Interviewer: The target is a DUF433 domain-containing protein from Chloroflexota: MIPAAPTITIPLHTDEEGVIRVGKSRVRLEQIIHAYYLGETPEGIVDSFPSLTTSDVYAVVAYYLANRQAVDAYVRQRDEQVEQIIHEMQSNLTPEARDLRTRLRAYKDDQKKHQ

The starting binder is a nanobody: QVQLVESGGGSVQAGGSLRLSCAASGNTDTVFNYGWFRQGPGKEREGVASINTVLGVTYYTDSVKGRFTISQDNAKNTIYLQMNSLKPEDTAMYFCAGLRRPRPKALPVEHYQYWGRGTQVTVSS

How does it sit?

Designer: Every structure and outcome here is computed, with no experimental confirmation. Numbering runs sequentially along each chain, not by an antibody scheme. The binder's Phe32, in CDR1, lies against a target helix at Ala73, Tyr74 and Gln77. In CDR2, Val54 and Leu55 cover a largely hydrophobic patch around the target's Ile20 and Tyr63. CDR3 spans from the helix to the acidic turn at Asp15, Glu16 and Glu17.

Interviewer: The first round makes D29N and F32Y. The binder's Asp29 grazes the target's Ala73, beside Phe32 on the helix. Is complex formation favoured or disfavoured?

Designer: Disfavoured, in the prediction, and no reliable pose emerges. Tyrosine's hydroxyl may fit poorly there, but the lost charge could also matter.

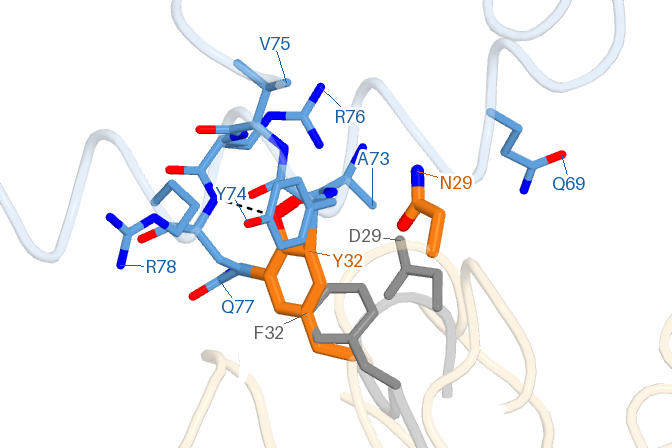
F32Y and D29N near the target's Ala73, Tyr74 and Gln77, with old side chains gray, new ones orange and target residues blue. Here and below, any dashes link polar atoms that lie close in one sampled model; the discussion ignores those that don't recur across predictions.

Interviewer: Next come N52G and P102L. Asn52 hydrogen-bonds to the target's Thr14, and Pro102 touches its Tyr74. True or false: this variant binds less tightly than the reference, our best design so far.

Designer: False; it is predicted to bind far more tightly and becomes the reference. Gly52 makes no lasting contact, while Leu102 reaches the target's Thr14, Ile20 and Tyr74. Leucine plausibly fills that hydrophobic space better, perhaps with glycine making room.

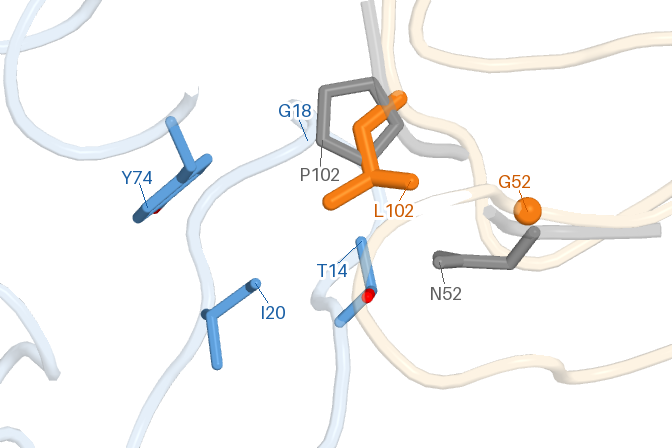
P102L and N52G with the target's Thr14, Ile20 and Tyr74.

Interviewer: Asp29 now forms a salt bridge with the target's Arg76, and Pro104 rests on its Thr14, Asp15 and Glu16. What do D29S and P104E do to binding?

Designer: They weaken predicted binding greatly. Ser29 only brushes Ala73, and Glu104 keeps just Thr14. The salt bridge is gone, and the acidic turn probably repels glutamate.

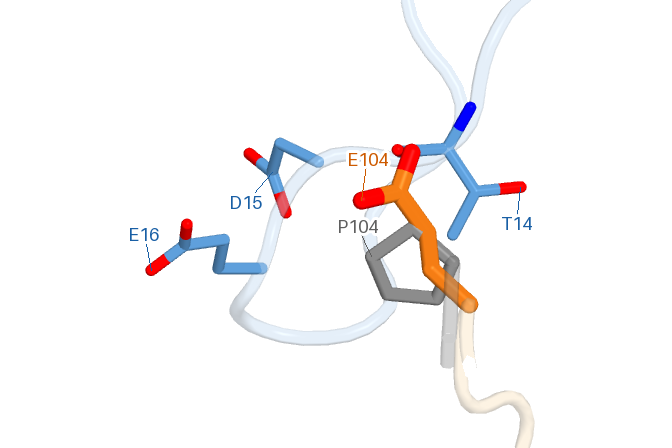
P104E with the target's Thr14, Asp15 and Glu16.

Interviewer: Would T53N with P104L bind any differently? Thr53 skims the target's Ala70, and Pro104 sits at the turn.

Designer: Yes, much more weakly, by prediction, with no dependable pose. Leucine may suit that polar surface poorly, though Asn53 could be responsible.

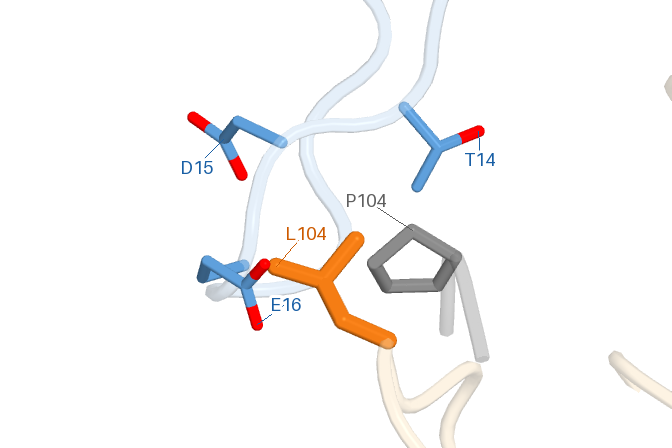
P104L overlaid on the reference pose, by the target's Thr14, Asp15 and Glu16.

Interviewer: F32N and P104Y replace the ring on the target's helix and the proline at its turn. Classify the variant as affinity-enhancing, affinity-reducing or neutral.

Designer: Strongly affinity-reducing, as modelled, and its placement is uncertain. Asparagine offers little of phenylalanine's nonpolar surface, and tyrosine may crowd the turn.

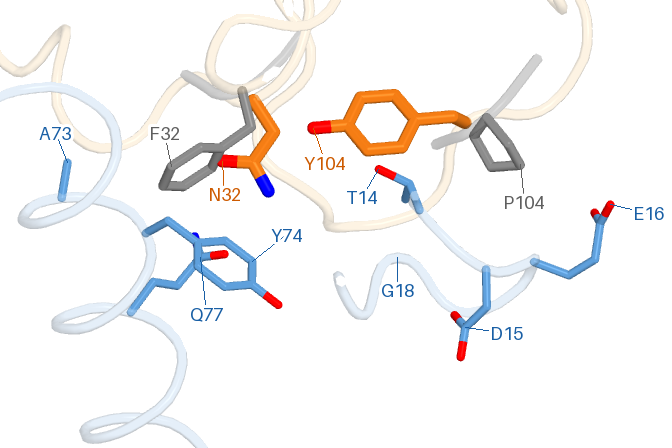
P104Y and F32N overlaid on the reference pose, by the target's Glu16 and Tyr74.

Interviewer: F32L and L102V change two binder residues that touch the target's Tyr74. Is the complex favoured?

Designer: It is heavily disfavoured in the prediction, without a convincing pose. Both replacements stay hydrophobic but are smaller, so together they may leave Tyr74 poorly covered.

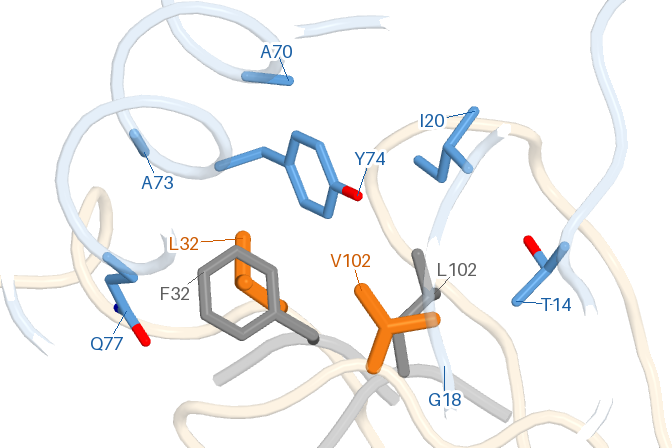
L102V and F32L with the target's Ile20, Ala73 and Tyr74.

Interviewer: Now L55Q and R100E. Leu55 contacts the target's Leu12, His13, Ile20 and Tyr63, and Arg100's backbone hydrogen-bonds to Gln77. True or false: binding is less tight.

Designer: True, it is predicted to be far weaker, and no pose is trustworthy. Glutamine brings a polar amide to a greasy patch, and the charge reversal may add to the cost.

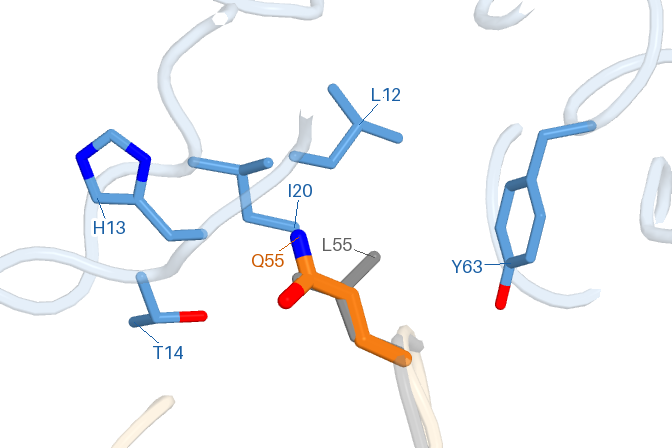
L55Q overlaid on the reference pose, by the target's Leu12, Ile20 and Tyr63.

Interviewer: What about D29L and L55I, replacing the partner of the target's Arg76 and that same leucine on the patch?

Designer: Computed binding falls sharply, with no settled pose. Leucine cannot form the salt bridge, and isoleucine, branching nearer the backbone, may fit the patch badly.

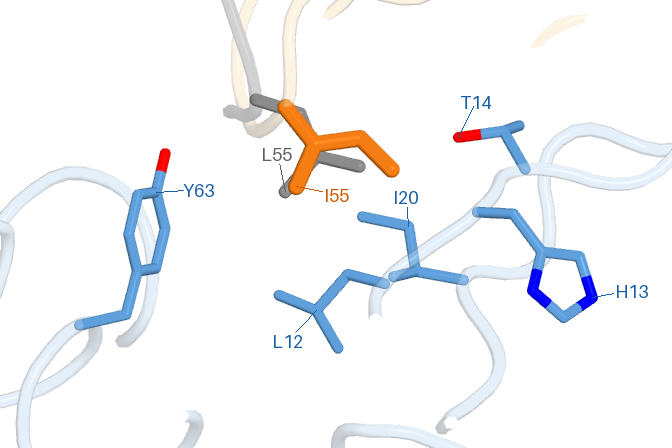
L55I with the target's Leu12, Ile20 and Tyr63.

Interviewer: Val54 nestles against the target's Ile20 and Tyr74, with a backbone hydrogen bond to Tyr63. Arg103 grazes Thr14 and Glu16. Would V54F with R103Q bind differently?

Designer: Yes, far more weakly in the model, which cannot place it reliably. A ring may be too large for valine's niche, and a positive charge near the acidic turn also disappears.

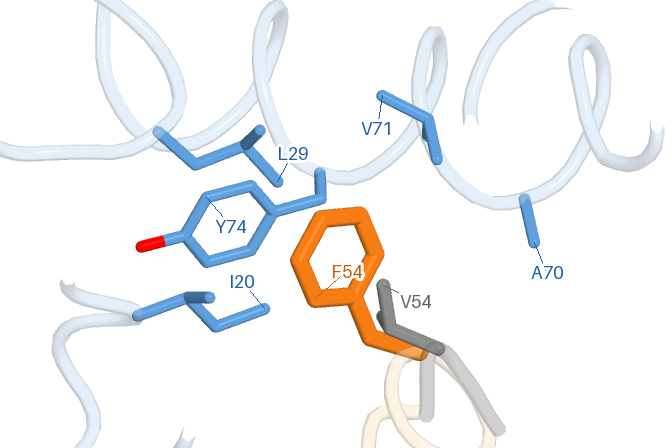
V54F overlaid on the reference pose, by the target's Ile20, Val71 and Tyr74.

Interviewer: How would you classify F32D with R103N, replacing the ring on the target's helix and that lightly touching arginine?

Designer: As strongly affinity-reducing, by prediction, with the pose unresolved. Burying aspartate against Ala73 and Tyr74 would probably be costly, though its effect is not isolated.

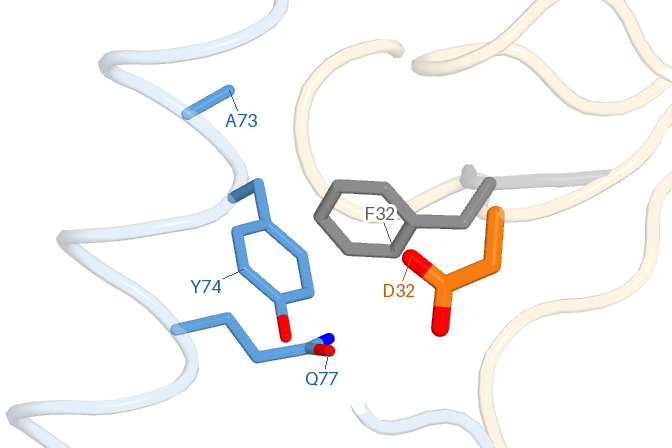
F32D overlaid on the reference pose, by the target's Ala73, Tyr74 and Gln77.

Interviewer: Next are V57E and P104K. Val57 has no consistent target contact, and Pro104 lies along the turn. Favoured or disfavoured?

Designer: Favoured, the prediction says, and this becomes the reference. Glu57 lies against the target's Thr14, hydrogen-bonding to its side chain and backbone, while Lys104 forms a salt bridge with Glu16. Both plausibly help by giving polar target groups a partner.

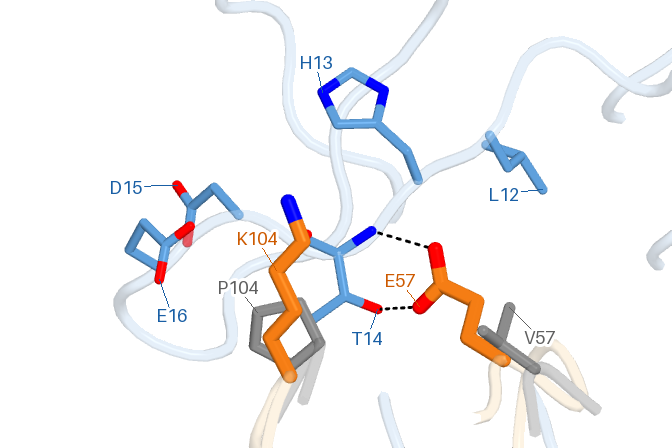
P104K and V57E with the target's Thr14, Asp15 and Glu16.

Interviewer: D29E and L55Q alter the salt bridge partner of the target's Arg76 and the leucine over its Ile20. True or false: the variant binds less tightly.

Designer: True, predicted binding is much weaker, with no credible pose. Both variants carrying Gln55 fare this way, which suggests the patch needs a nonpolar partner.

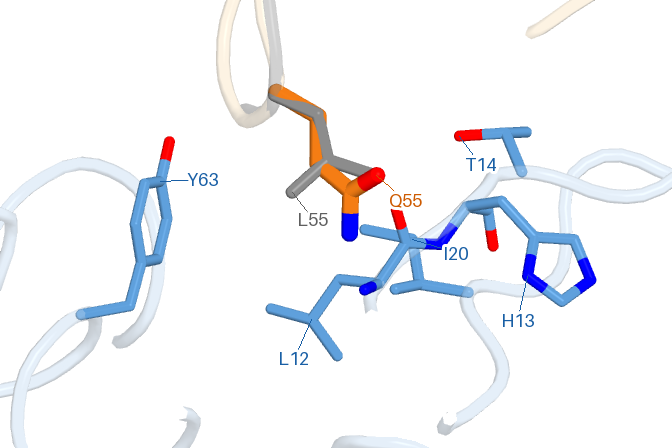
L55Q overlaid on the reference pose, by the target's Leu12, His13 and Tyr63.

Interviewer: What do D29E and N33M do? Asp29 pairs with the target's Arg76, and Asn33 has no regular target contact.

Designer: They strengthen predicted binding, giving a new reference. Glu29 merely brushes Ala73, and Met33 makes no stable contact. Lys104 now also rests against Glu16, while Glu57 keeps only its side-chain hydrogen bond to Thr14. These contacts don't explain the gain. Still, the Arg76 bridge looks dispensable, and Gln55 becomes the likelier culprit in the previous round.

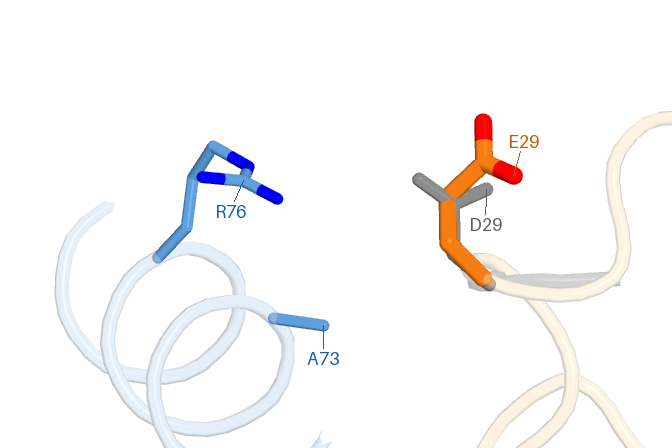
D29E with the target's Ala73 and Arg76.

Interviewer: Would R101K and L102D change binding? Arg101 by now only skims the target's Gln77, and Leu102 covers its Thr14, Ile20 and Tyr74.

Designer: Yes, modelled binding is far weaker, and the pose is doubtful. Lysine preserves the charge, so I suspect the aspartate, placed among hydrophobic side chains.

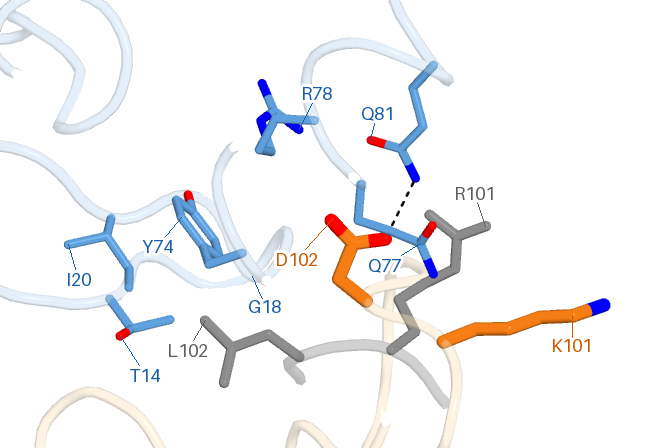
L102D and R101K with the target's Ile20, Tyr74 and Gln77.

Interviewer: Classify R100Y with L102V. Arg100 has the backbone bond to the target's Gln77, and Leu102 lies against its Ile20 and Tyr74.

Designer: Predicted to be strongly affinity-reducing, without a firm pose. Valine may again be too short, though it never appears alone, and tyrosine could disturb CDR3.

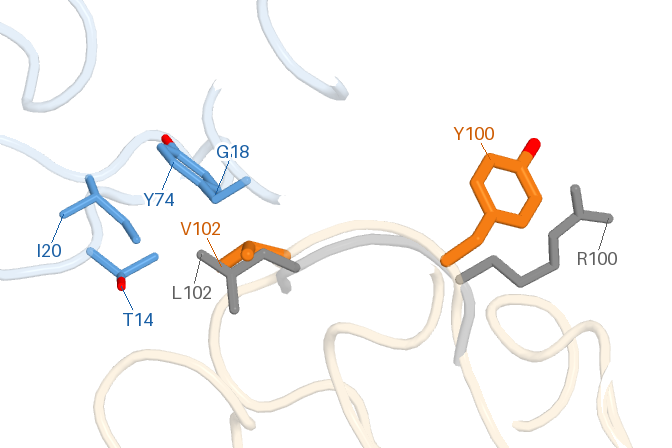
L102V and R100Y with the target's Thr14, Ile20 and Tyr74.

Interviewer: Do E57D and R101P favour the complex? Glu57 hydrogen-bonds to the target's Thr14, and Arg101 grazes Gln77.

Designer: They greatly disfavour it in the prediction, leaving no reliable placement. Aspartate may fall short of Thr14, and proline may distort the loop beside Leu102.

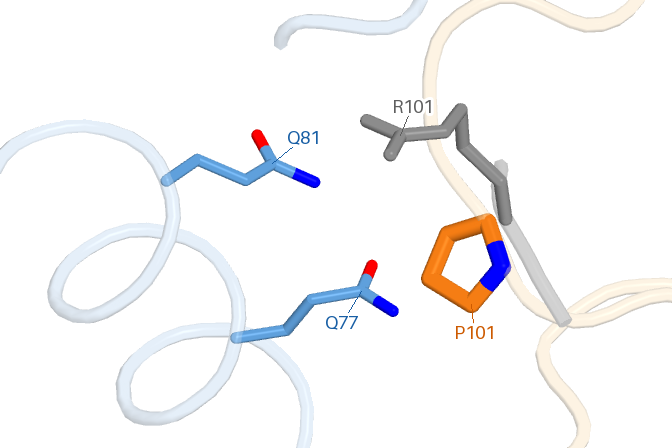
R101P overlaid on the reference pose, by the target's Gln77 and Gln81.

Interviewer: F32L and L102I change the ring on the target's helix and the leucine touching its Thr14, Ile20 and Tyr74. True or false: binding is less tight.

Designer: True, it is predicted to be weaker. Leu32 retains all three helix contacts, Ile102 trades Thr14 for Gly18, and Lys104 gains a hydrogen bond to Thr14's backbone. Similar contacts may conceal a looser fit. Since Leu32 holds a pose here, valine may explain more of the earlier F32L and L102V loss, although the references differ.

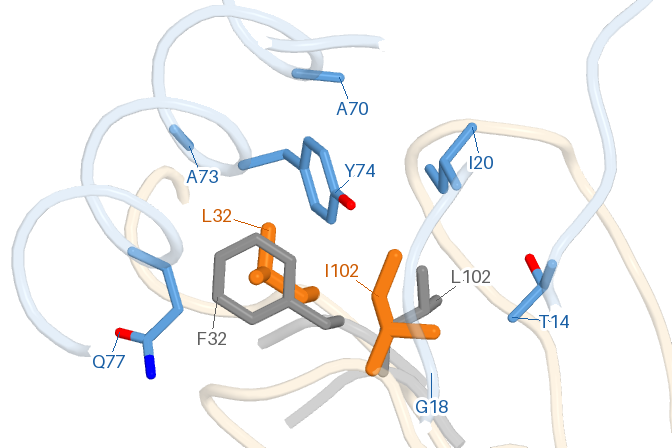
L102I and F32L with the target's Gly18, Ile20 and Tyr74.

Interviewer: Which design is best overall?

Designer: The one carrying D29E, N33M, N52G, V57E, P102L and P104K. It has a confidently modelled interface and is predicted to bind far better than the start: QVQLVESGGGSVQAGGSLRLSCAASGNTETVFMYGWFRQGPGKEREGVASIGTVLGETYYTDSVKGRFTISQDNAKNTIYLQMNSLKPEDTAMYFCAGLRRLRKKALPVEHYQYWGRGTQVTVSS

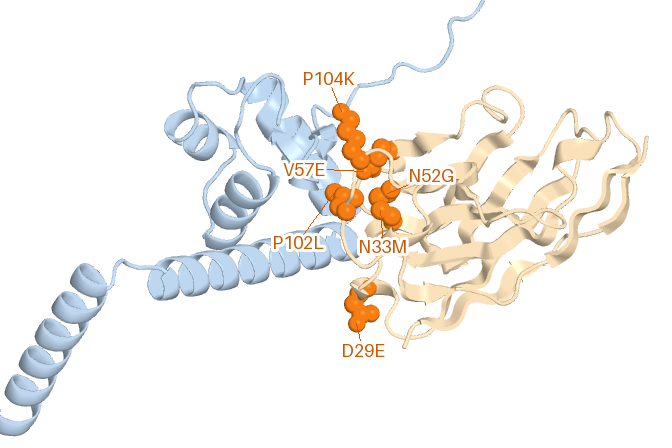
The final complex, with the target pale blue, the binder pale orange and side chains that differ from the start as orange spheres.

Interviewer: What does this target want from a binder?

Designer: The predictions favour a closely fitted hydrophobic core: the binder's Phe32 on the target's helix, a compact Val54 and Leu102 against its Ile20 and Tyr74, and Leu55 over its Leu12 and Tyr63. Around that, they favour Glu57 bonding to the target's Thr14, a positive Lys104 facing its Glu16, and Arg100's backbone meeting its Gln77.

They argue against polar or charged residues in the core, extra bulk at binder position 54, shorter or differently branched replacements for the leucines, and an acidic or bulky nonpolar residue at 104. Because substitutions come in pairs, each single-position preference remains an inference.